The surface this antibody covers is mostly the outer face of helices, with a neighboring loop and one strand residue at its edge. It is rich in lysine and arginine, with two glutamates and a few greasy patches between them. The target is the ribonuclease P protein component from an unclassified Flavobacteriaceae bacterium, a protein that works with an RNA partner to mature transfer RNA. Everything said here about structure or binding comes from computer prediction; nothing has been measured.

Target: MFSLPKLFRLKNENQIKLLFDKGKTITYGGITLKYLQTNDELKVGFSAPKRRFPKAVLRNKIKRRMRESFRLQYREILGVDFKGLGYFIFTSKKEVKTSDVHRTFTNILTKWKNSEA

The binder is an antibody Fv. H: marks its heavy chain and L: its light chain, and each chain is numbered sequentially from 1.

Starting design: VH: DVQLQESGPSLVKPSQTLSLTCSVTGDSLTRHYWSWIRKFPGNRLEYMGYVIYKGDAYYNPSLKSRISITRDTSKNQYYLDLNSVTTEDTATYYCANGFLRYWGQGTLVTVSA VL: DIVLTQSPATLSVTPGNSVSLSCRASQSEYIVVHWYQQKSHESPRLLIKYNRERLSGIPSRFRGRGRGTRFRLSINSVETEDFGMYFCQQNLGATITFGGGTKLEIK

A model of the two together, with the target as the first chain:
Amino acid sequence: MFSLPKLFRLKNENQIKLLFDKGKTITYGGITLKYLQTNDELKVGFSAPKRRFPKAVLRNKIKRRMRESFRLQYREILGVDFKGLGYFIFTSKKEVKTSDVHRTFTNILTKWKNSEA
Amino acid sequence: DVQLQESGPSLVKPSQTLSLTCSVTGDSLTRHYWSWIRKFPGNRLEYMGYVIYKGDAYYNPSLKSRISITRDTSKNQYYLDLNSVTTEDTATYYCANGFLRYWGQGTLVTVSA
Amino acid sequence: DIVLTQSPATLSVTPGNSVSLSCRASQSEYIVVHWYQQKSHESPRLLIKYNRERLSGIPSRFRGRGRGTRFRLSINSVETEDFGMYFCQQNLGATITFGGGTKLEIK
Repeated sequence: MFSLPKLFRLKNENQIKLLFDKGKTITYGGITLKYLQTNDELKVGFSAPKRRFPKAVLRNKIKRRMRESFRLQYREILGVDFKGLGYFIFTSKKEVKTSDVHRTFTNILTKWKNSEA
Repeated sequence: DVQLQESGPSLVKPSQTLSLTCSVTGDSLTRHYWSWIRKFPGNRLEYMGYVIYKGDAYYNPSLKSRISITRDTSKNQYYLDLNSVTTEDTATYYCANGFLRYWGQGTLVTVSA
Repeated sequence: DIVLTQSPATLSVTPGNSVSLSCRASQSEYIVVHWYQQKSHESPRLLIKYNRERLSGIPSRFRGRGRGTRFRLSINSVETEDFGMYFCQQNLGATITFGGGTKLEIK
């Protein structure tokens, strides 16, 4: 219940490469989304750059917050039949409060849905 | 279907803390953001904030440190505490999920000496 | 904060006639609005989300549209049950905000 379903996780290296080569970008609140419309079921990935956050504990905390925000919001904002690839990159220069991550995801996901309209 | 029900006092004196409970049935607190909204006399709506099951909360900056939203997942309830109230806090208070699809019936709270 | 300005404040209509309620946002980038109805002594009822998506059970006479900063809720052939308050709401930026409302009343 508390985890993002495994089918939604973007792990395929070719899909990730395609996304970064051809994808569009939304940036809000220190998070950048690379996204691409596809005909396949939704897949998403999350990143906290090691260069900016050298401690693994902090990187994992950031990724978990992003995953949790996505899990709580994607069905309502995007819809259960939404298609595409997305990769969320934490680009903030500093750690932010968990509530800021939630608001950031509300904004990014709403913009993503509206971009596909 | 998710159902929400507000409970708490209908009258609070100035400078006291307004405390309300929202009881949730039909879903677990783990599935949504859980919000408080109020409607002032004159039909103005104000979003107050939310909490999630882990306890993380967001508060409208206009309420700053006066507001606390907490939860008890074992009771499937979440709570509003609004400190240092004045007569300007007189409103109908609603609980709702974070996307404001499911609303409680509302409870009028009057702040009066 | 994103300010939503609703107009008119009050709209008087004879049942059977059609109306259009206006909501204007202070910012235009990617904004969408959601529309609520609130009748006397009831809680708000979500009618339309994301500009035009009617919720299940909402009559087809309710239609939403908009882009940029300008959004509208149309009610074709107003019925007596439609009278009440209507609010637009947005969920971008720092916090959720609501418009000031339009009262739809019998002429």

In the starting model, the heavy chain lies over target Glu68, Leu72, Gln73, Glu76, Ile77, Thr98, His102 and Arg103. The light chain covers target Thr106, Asn107, Thr110, Lys111, Lys113 and Asn114, and also reaches Tyr28, Glu76 and Arg103. The starting design is the first running best, and each mutant below is compared with the running best of its moment.

## L:Ala94

What happens if a small residue beside a positive charge becomes a large acidic one? The substitution is L: alanine 94 to glutamate, in CDR-L3. The alanine only grazes target Tyr28 and Arg103.

Result: The mutant scores far below the running best, which stays unchanged. The model no longer places L:Glu94 reliably against the target. Opposite charge near Arg103 might have been expected to help, so the contacts do not explain the drop; the added bulk is one possible cause.

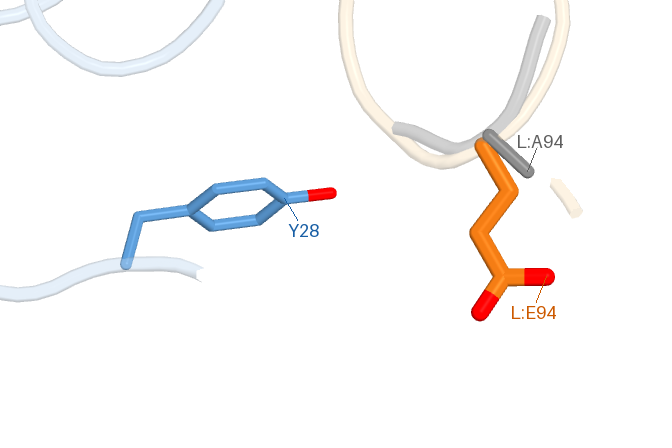
L: alanine 94 to glutamate near target Tyr28, with the old side chain in gray, the new one in orange and the target in blue. Here and below, any dashes link polar atoms that lie close in one sampled model; the discussion ignores those that don't recur across predictions.

## H:Tyr53 and L:Leu92

Can two contact residues be trimmed together? The substitutions are H: tyrosine 53 to isoleucine, in CDR-H2, and L: leucine 92 to valine, in CDR-L3. The tyrosine hydrogen-bonds to target Glu68 and rests against it; the leucine sits against target Asn107 and Thr110.

Result: By the score, this mutant is far inferior, and neither substitution is kept. No dependable contacts remain at either position. Isoleucine cannot form the tyrosine's side-chain hydrogen bond, which may contribute, but the two changes cannot be separated.

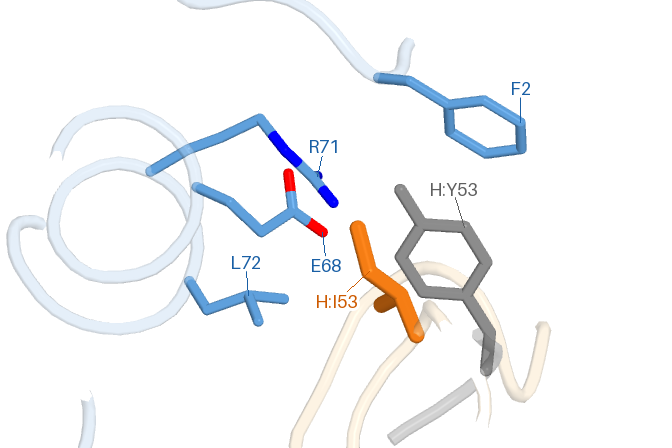
H: tyrosine 53 to isoleucine, laid onto the earlier design's pose, near target Phe2, Glu68, Arg71 and Leu72.

## H:Phe99 and L:Asn91

How much depends on an aromatic ring in CDR-H3 and a polar side chain in CDR-L3? The substitutions are H: phenylalanine 99 to proline and L: asparagine 91 to leucine. The phenylalanine packs against target Gln73, Glu76 and Ile77. The asparagine hydrogen-bonds to target Arg103 and touches Thr106.

Result: The mutant is predicted to bind much more weakly, so the running best stands. The model gives no trustworthy placement for either new residue. Loss of the broad aromatic ring is a plausible factor, though the pair leaves the blame undivided.

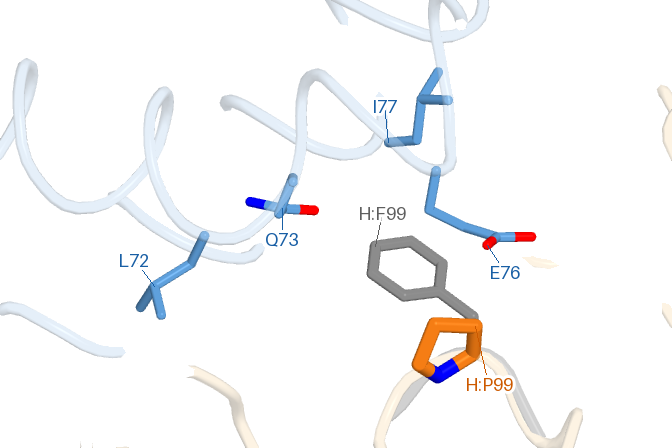
H: phenylalanine 99 to proline near target Leu72, Gln73, Glu76 and Ile77.

## H:Tyr33 to valine

Does this CDR-H1 position need a large polar aromatic? The substitution is H: tyrosine 33 to valine. The tyrosine packs on target Leu72, Gln73 and His102, and hydrogen-bonds to Gln73 and His102.

Result: Far worse by the score; the tyrosine stays. The interface around H:Val33 is not confidently modelled. Valine is smaller and cannot form side-chain hydrogen bonds, which probably matters in this version of the design.

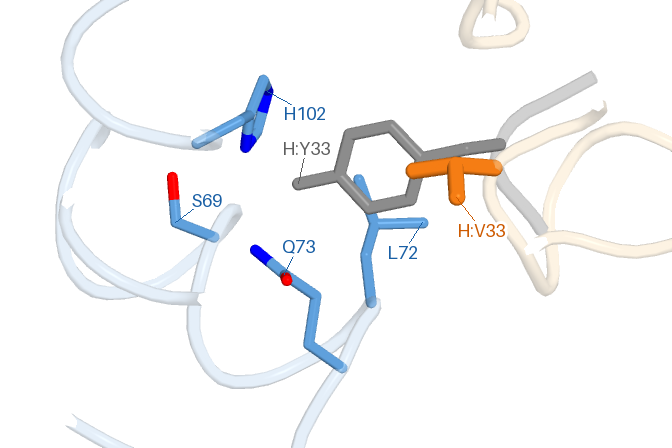
H: tyrosine 33 to valine near target Ser69, Leu72, Gln73 and His102.

## L:Glu53

Can an aromatic stand in for an acid opposite a lysine? The substitution is L: glutamate 53 to tyrosine, in CDR-L2. The glutamate forms a salt bridge with target Lys113.

Result: The predicted binding is much weaker, and the substitution is dropped. L:Tyr53 has no reliable contact in the model. Tyrosine lacks the negative charge that paired with Lys113, a likely reason for the loss.

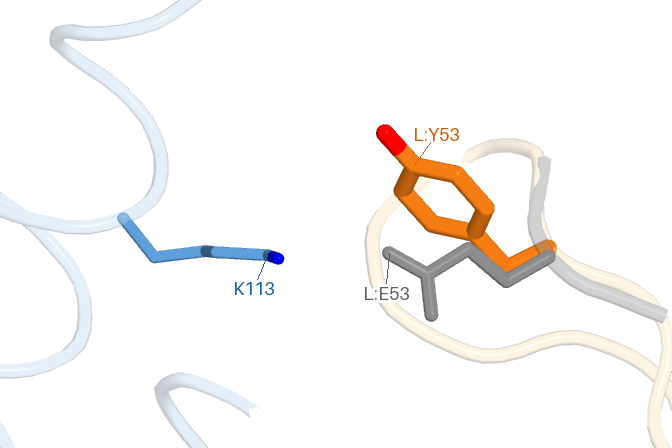
L: glutamate 53 to tyrosine near target Lys113.

## H:Tyr33 to histidine

Would a smaller ring that can still hydrogen-bond serve here? The substitution is H: tyrosine 33 to histidine. As before, the tyrosine contacts target Leu72, Gln73 and His102.

Result: This mutant scores below the running best, though not as drastically as many others, and is not adopted. H:His33 keeps the packing and hydrogen bond to His102 but loses Leu72 and Gln73. Nearby, H:Tyr50 gains contacts with Ser99 and His102, while H:Tyr53 loses its hydrogen bond to Glu68. The smaller ring's shorter reach is a reasonable explanation.

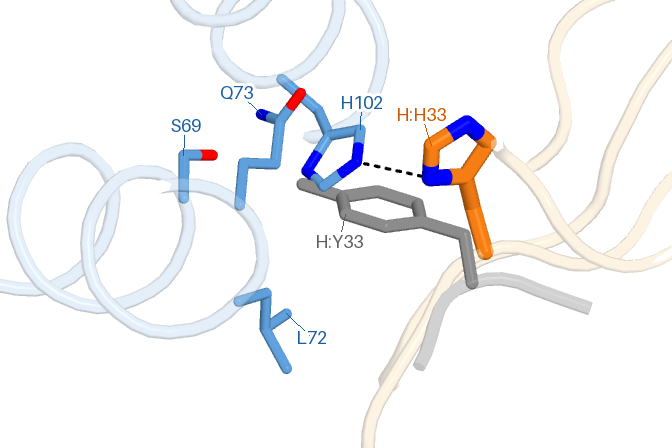
H: tyrosine 33 to histidine near target Ser69, Leu72, Gln73 and His102.

## L:Tyr50

What does a positive charge do in this part of CDR-L2? The substitution is L: tyrosine 50 to arginine. The tyrosine packs on target Lys113.

Result: Far inferior by the score, so L:Tyr50 remains. No firm contacts are modelled for the arginine. Its charge would probably repel Lys113, and it gives up the aromatic ring.

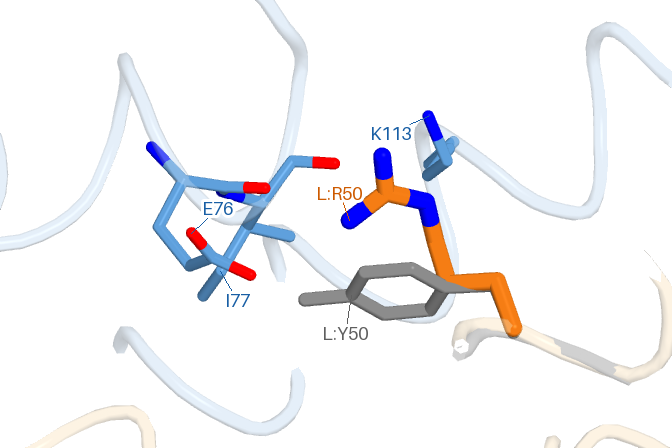
L: tyrosine 50 to arginine, laid onto the earlier design's pose, near target Glu76, Ile77 and Lys113.

## H:Ala57 and L:Leu92

Can bulk be added in CDR-H2 while it is removed in CDR-L3? The substitutions are H: alanine 57 to methionine and L: leucine 92 to glycine. The alanine lightly brushes target Ser99; the leucine packs on Asn107 and Thr110.

Result: The mutant is predicted to bind far more weakly, and both substitutions are discarded. Neither position has a settled contact in the model. Glycine has no side chain to replace leucine's packing, but the methionine may be equally responsible.

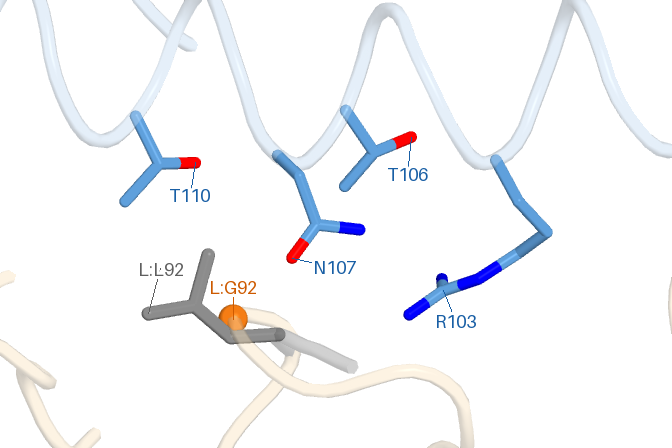
L: leucine 92 to glycine, laid onto the earlier design's pose, near target Arg103, Thr106, Asn107 and Thr110.

## H:Gly98

What if a bare spot in CDR-H3 receives a large side chain? The substitution is H: glycine 98 to tyrosine. The glycine has no steady contact with the target.

Result: The mutant is superior by the score and becomes the running best, carrying H:Tyr98 forward. The tyrosine hydrogen-bonds to target Arg103 and Thr106 and packs on Thr106. H:Tyr50 also gains hydrogen bonds to the backbone of Ser99 and Arg103. An aromatic ring with a hydroxyl likely supplies contacts that glycine cannot.

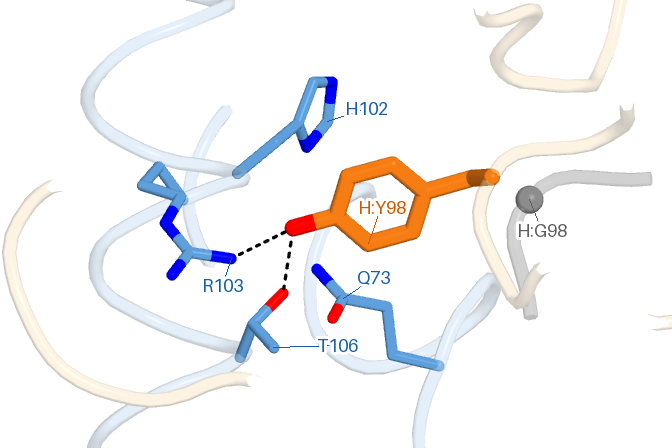
H: glycine 98 to tyrosine near target Gln73, His102, Arg103 and Thr106.

## H:Lys54

Does the sign of the charge matter at the tip of CDR-H2? The substitution is H: lysine 54 to aspartate. The lysine makes no lasting contact.

Result: It scores above the running best and replaces it, so H:Asp54 joins H:Tyr98. The aspartate itself only skims target Thr98, while neighboring H:Tyr53 gains contacts with Leu72 and His102. A negative charge may simply suit this basic surface better than a positive one.

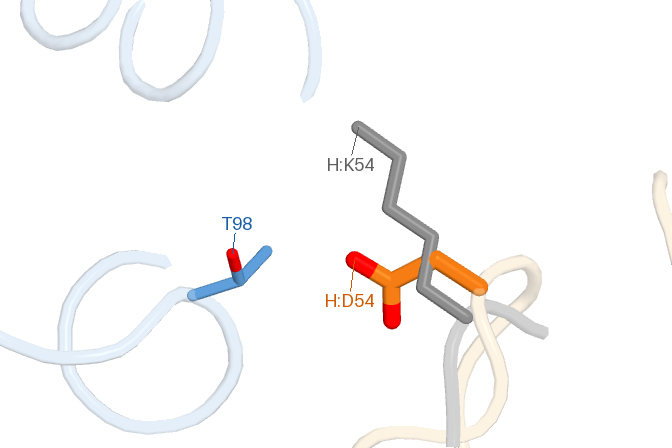
H: lysine 54 to aspartate near target Thr98.

## L:Ile96

Can proline replace a greasy residue at the end of CDR-L3? The substitution is L: isoleucine 96 to proline. The isoleucine makes only slight contact with target Arg103.

Result: The score hardly moves, and the running best keeps its isoleucine. L:Pro96 packs on Arg103, and the backbone of L:Ala94 gains a hydrogen bond to it. In exchange, H:Tyr50 loses its hydrogen bond to the Arg103 backbone and H:Tyr58 loses its packing on Ser99 and Arg103. These gains and losses may roughly cancel.

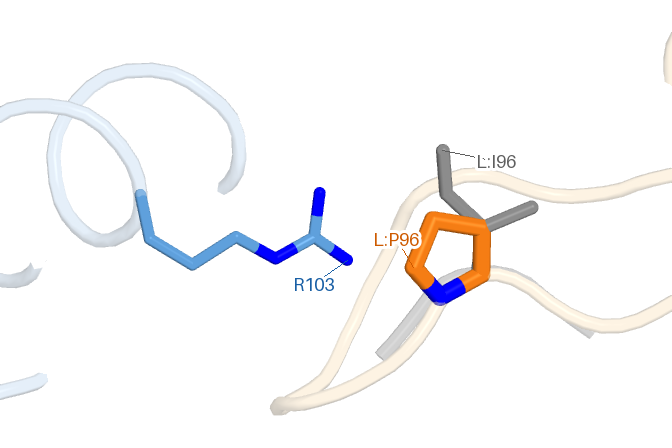
L: isoleucine 96 to proline near target Arg103.

## H:Phe99 to leucine

Is greasiness enough at this position, or is the ring needed? The substitution is H: phenylalanine 99 to leucine. The phenylalanine packs on target Gln73, Glu76 and Ile77.

Result: The mutant is far inferior by the score, and the phenylalanine stays. H:Leu99 still packs on Glu76 and Ile77 but loses Gln73. Hydrogen bonds from H:Tyr53 to His102 and from L:Asn91 to Arg103 disappear too. Leucine probably covers less surface than the flat ring.

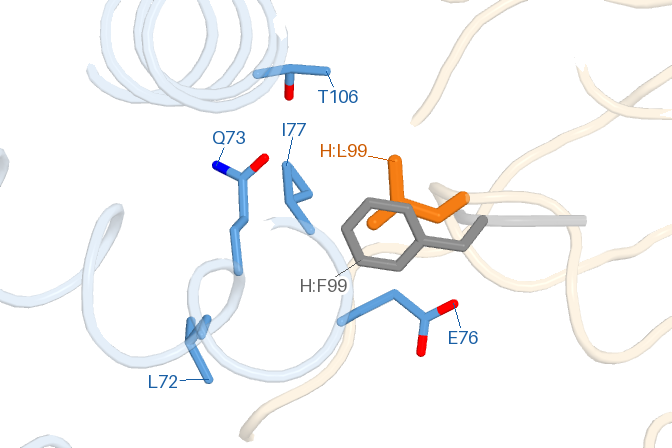
H: phenylalanine 99 to leucine near target Leu72, Gln73, Glu76, Ile77 and Thr106.

## H:Tyr33 and L:Ile96

How do two substitutions already seen singly behave together, now that H:Tyr98 and H:Asp54 are present? They are H: tyrosine 33 to valine and L: isoleucine 96 to proline. The tyrosine contacts target Leu72, Gln73 and His102; the isoleucine barely meets Arg103.

Result: The pair is predicted to bind more tightly than the running best, and both substitutions are carried forward. H:Val33 packs on His102 and L:Pro96 on Arg103. H:Tyr50 gains packing on Ser99, and H:Tyr53 shifts from His102 toward Glu68. Valine may leave room for neighboring side chains to resettle, but its effect alone in this later design is untested.

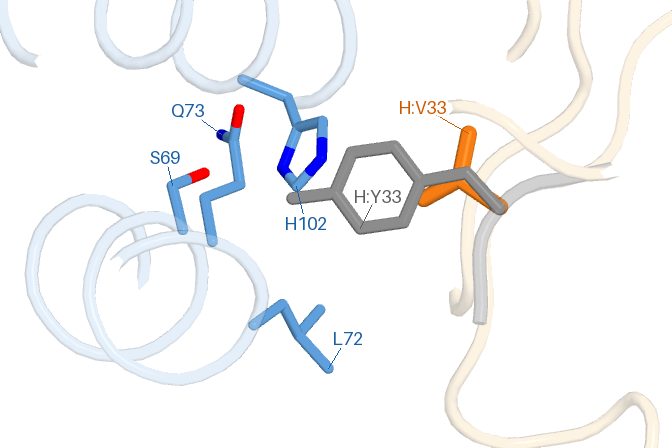
H: tyrosine 33 to valine near target Ser69, Leu72, Gln73 and His102.

## H:Tyr50 and H:Asp56

What do two polar contacts in CDR-H2 contribute? The substitutions are H: tyrosine 50 to valine and H: aspartate 56 to asparagine. The tyrosine hydrogen-bonds to the backbone of target Ser99 and packs on Ser99 and Arg103. The aspartate packs on Lys97 and hydrogen-bonds to Thr98 and Ser99.

Result: The score falls far below the running best, and both original residues stay. Neither replacement is placed with confidence. Valine loses the tyrosine's ring and hydroxyl, a probable contributor, but the asparagine's share is unknown.

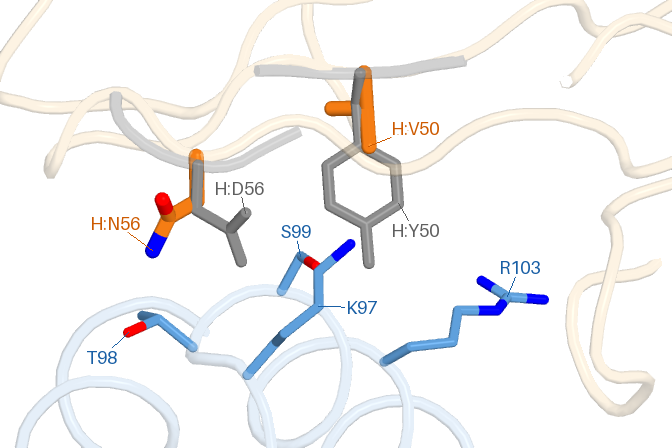
H: tyrosine 50 to valine and H: aspartate 56 to asparagine, laid onto the earlier design's pose, near target Lys97, Thr98, Ser99 and Arg103.

## H:Asp56 and L:Tyr30

Can an acid become aromatic on one chain while an aromatic becomes acidic on the other? The substitutions are H: aspartate 56 to tyrosine and L: tyrosine 30 to glutamate, in CDR-L1. The aspartate contacts target Lys97, Thr98 and Ser99. The light-chain tyrosine packs on Lys111, and its backbone hydrogen-bonds to Asn114.

Result: There is no clear difference, so neither substitution is kept. H:Tyr56 retains only the Lys97 packing. L:Glu30 hydrogen-bonds to Asn114, and neighboring L:Glu29 gains a salt bridge with Lys111. New light-chain contacts may offset those lost on the heavy chain.

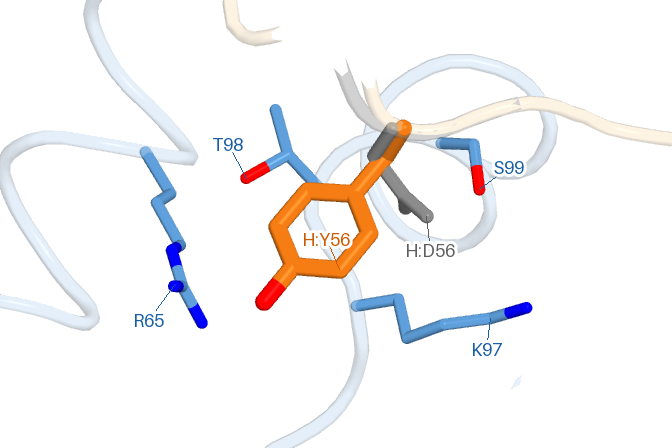
H: aspartate 56 to tyrosine near target Arg65, Lys97, Thr98 and Ser99.

## H:Ile52

Does the shape of a greasy side chain matter here? The substitution is H: isoleucine 52 to leucine, in CDR-H2. The isoleucine packs on target Thr98 and His102.

Result: The two designs come out level, and isoleucine remains. H:Leu52 keeps both contacts and adds Ser99, while the L:Gly93 backbone loses its hydrogen bond to Tyr28. The side chains are similar in size and greasiness, which fits the small effect.

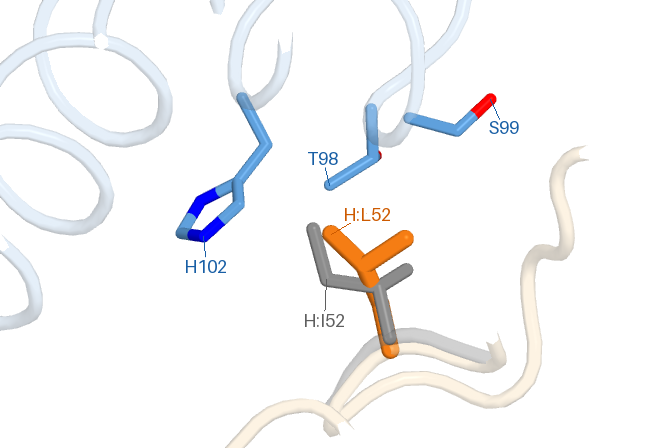
H: isoleucine 52 to leucine near target Thr98, Ser99 and His102.

## L:Asn91 to arginine

Is the side chain important when the backbone makes the contact? The substitution is L: asparagine 91 to arginine. In the running best, this residue's backbone hydrogen-bonds to target Arg103.

Result: The score is about equal, and the asparagine stays. The backbone hydrogen bond survives. L:Tyr50 gains contacts with Glu76, while L:Gly93 loses its hydrogen bond to Tyr28. A contact made by the backbone may depend less on the side chain's identity.

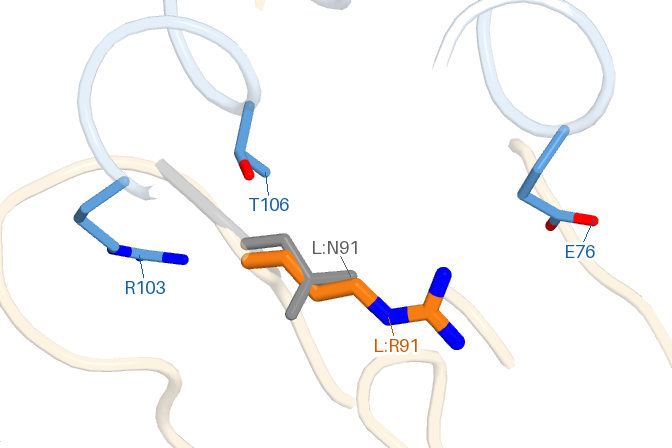
L: asparagine 91 to arginine near target Glu76, Arg103 and Thr106.

## What this target wants

The overall best design carries H:Val33, H:Asp54, H:Tyr98 and L:Pro96, and is predicted to bind far more tightly than the starting design.

Final design: VH: DVQLQESGPSLVKPSQTLSLTCSVTGDSLTRHVWSWIRKFPGNRLEYMGYVIYDGDAYYNPSLKSRISITRDTSKNQYYLDLNSVTTEDTATYYCANYFLRYWGQGTLVTVSA VL: DIVLTQSPATLSVTPGNSVSLSCRASQSEYIVVHWYQQKSHESPRLLIKYNRERLSGIPSRFRGRGRGTRFRLSINSVETEDFGMYFCQQNLGATPTFGGGTKLEIK

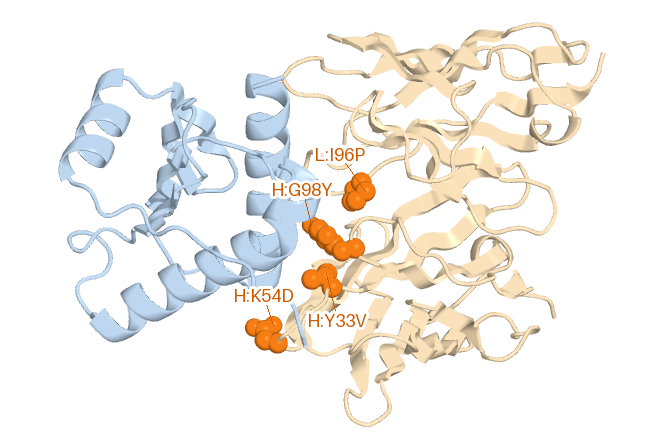
The whole final complex, with the target in pale blue, the binder in pale orange and the side chains that differ from the start as orange spheres.

The predictions favor aromatic residues at the center of the heavy chain's footprint. H:Phe99 covers target Gln73, Glu76 and Ile77, and leucine alone is a poor substitute. H:Tyr98 adds contacts with His102 and Thr106 where glycine had none. H:Tyr50 bridges Ser99 and Arg103, though its loss was tested only alongside another change.

They also favor matching charge to this basic surface. L:Glu53 pairs with Lys113, L:Lys49 with Glu76 and H:Arg31 with Glu68; of these, only L:Glu53 was tested. Aspartate improves on lysine at H:54, while arginine at L:50, facing Lys113, is best avoided. Negative charge is no universal remedy, since glutamate at L:94 fares very badly.

Some positions are flexible or depend on context. Leucine matches isoleucine at H:52, and arginine matches asparagine at L:91. Valine at H:33 fails in the starting design but succeeds later alongside L:Pro96, so a rejected substitution can merit another look once its surroundings change. L:Leu92, H:Tyr53 and H:Asp56 make useful-looking contacts, but they were changed only in pairs, so their individual worth remains open.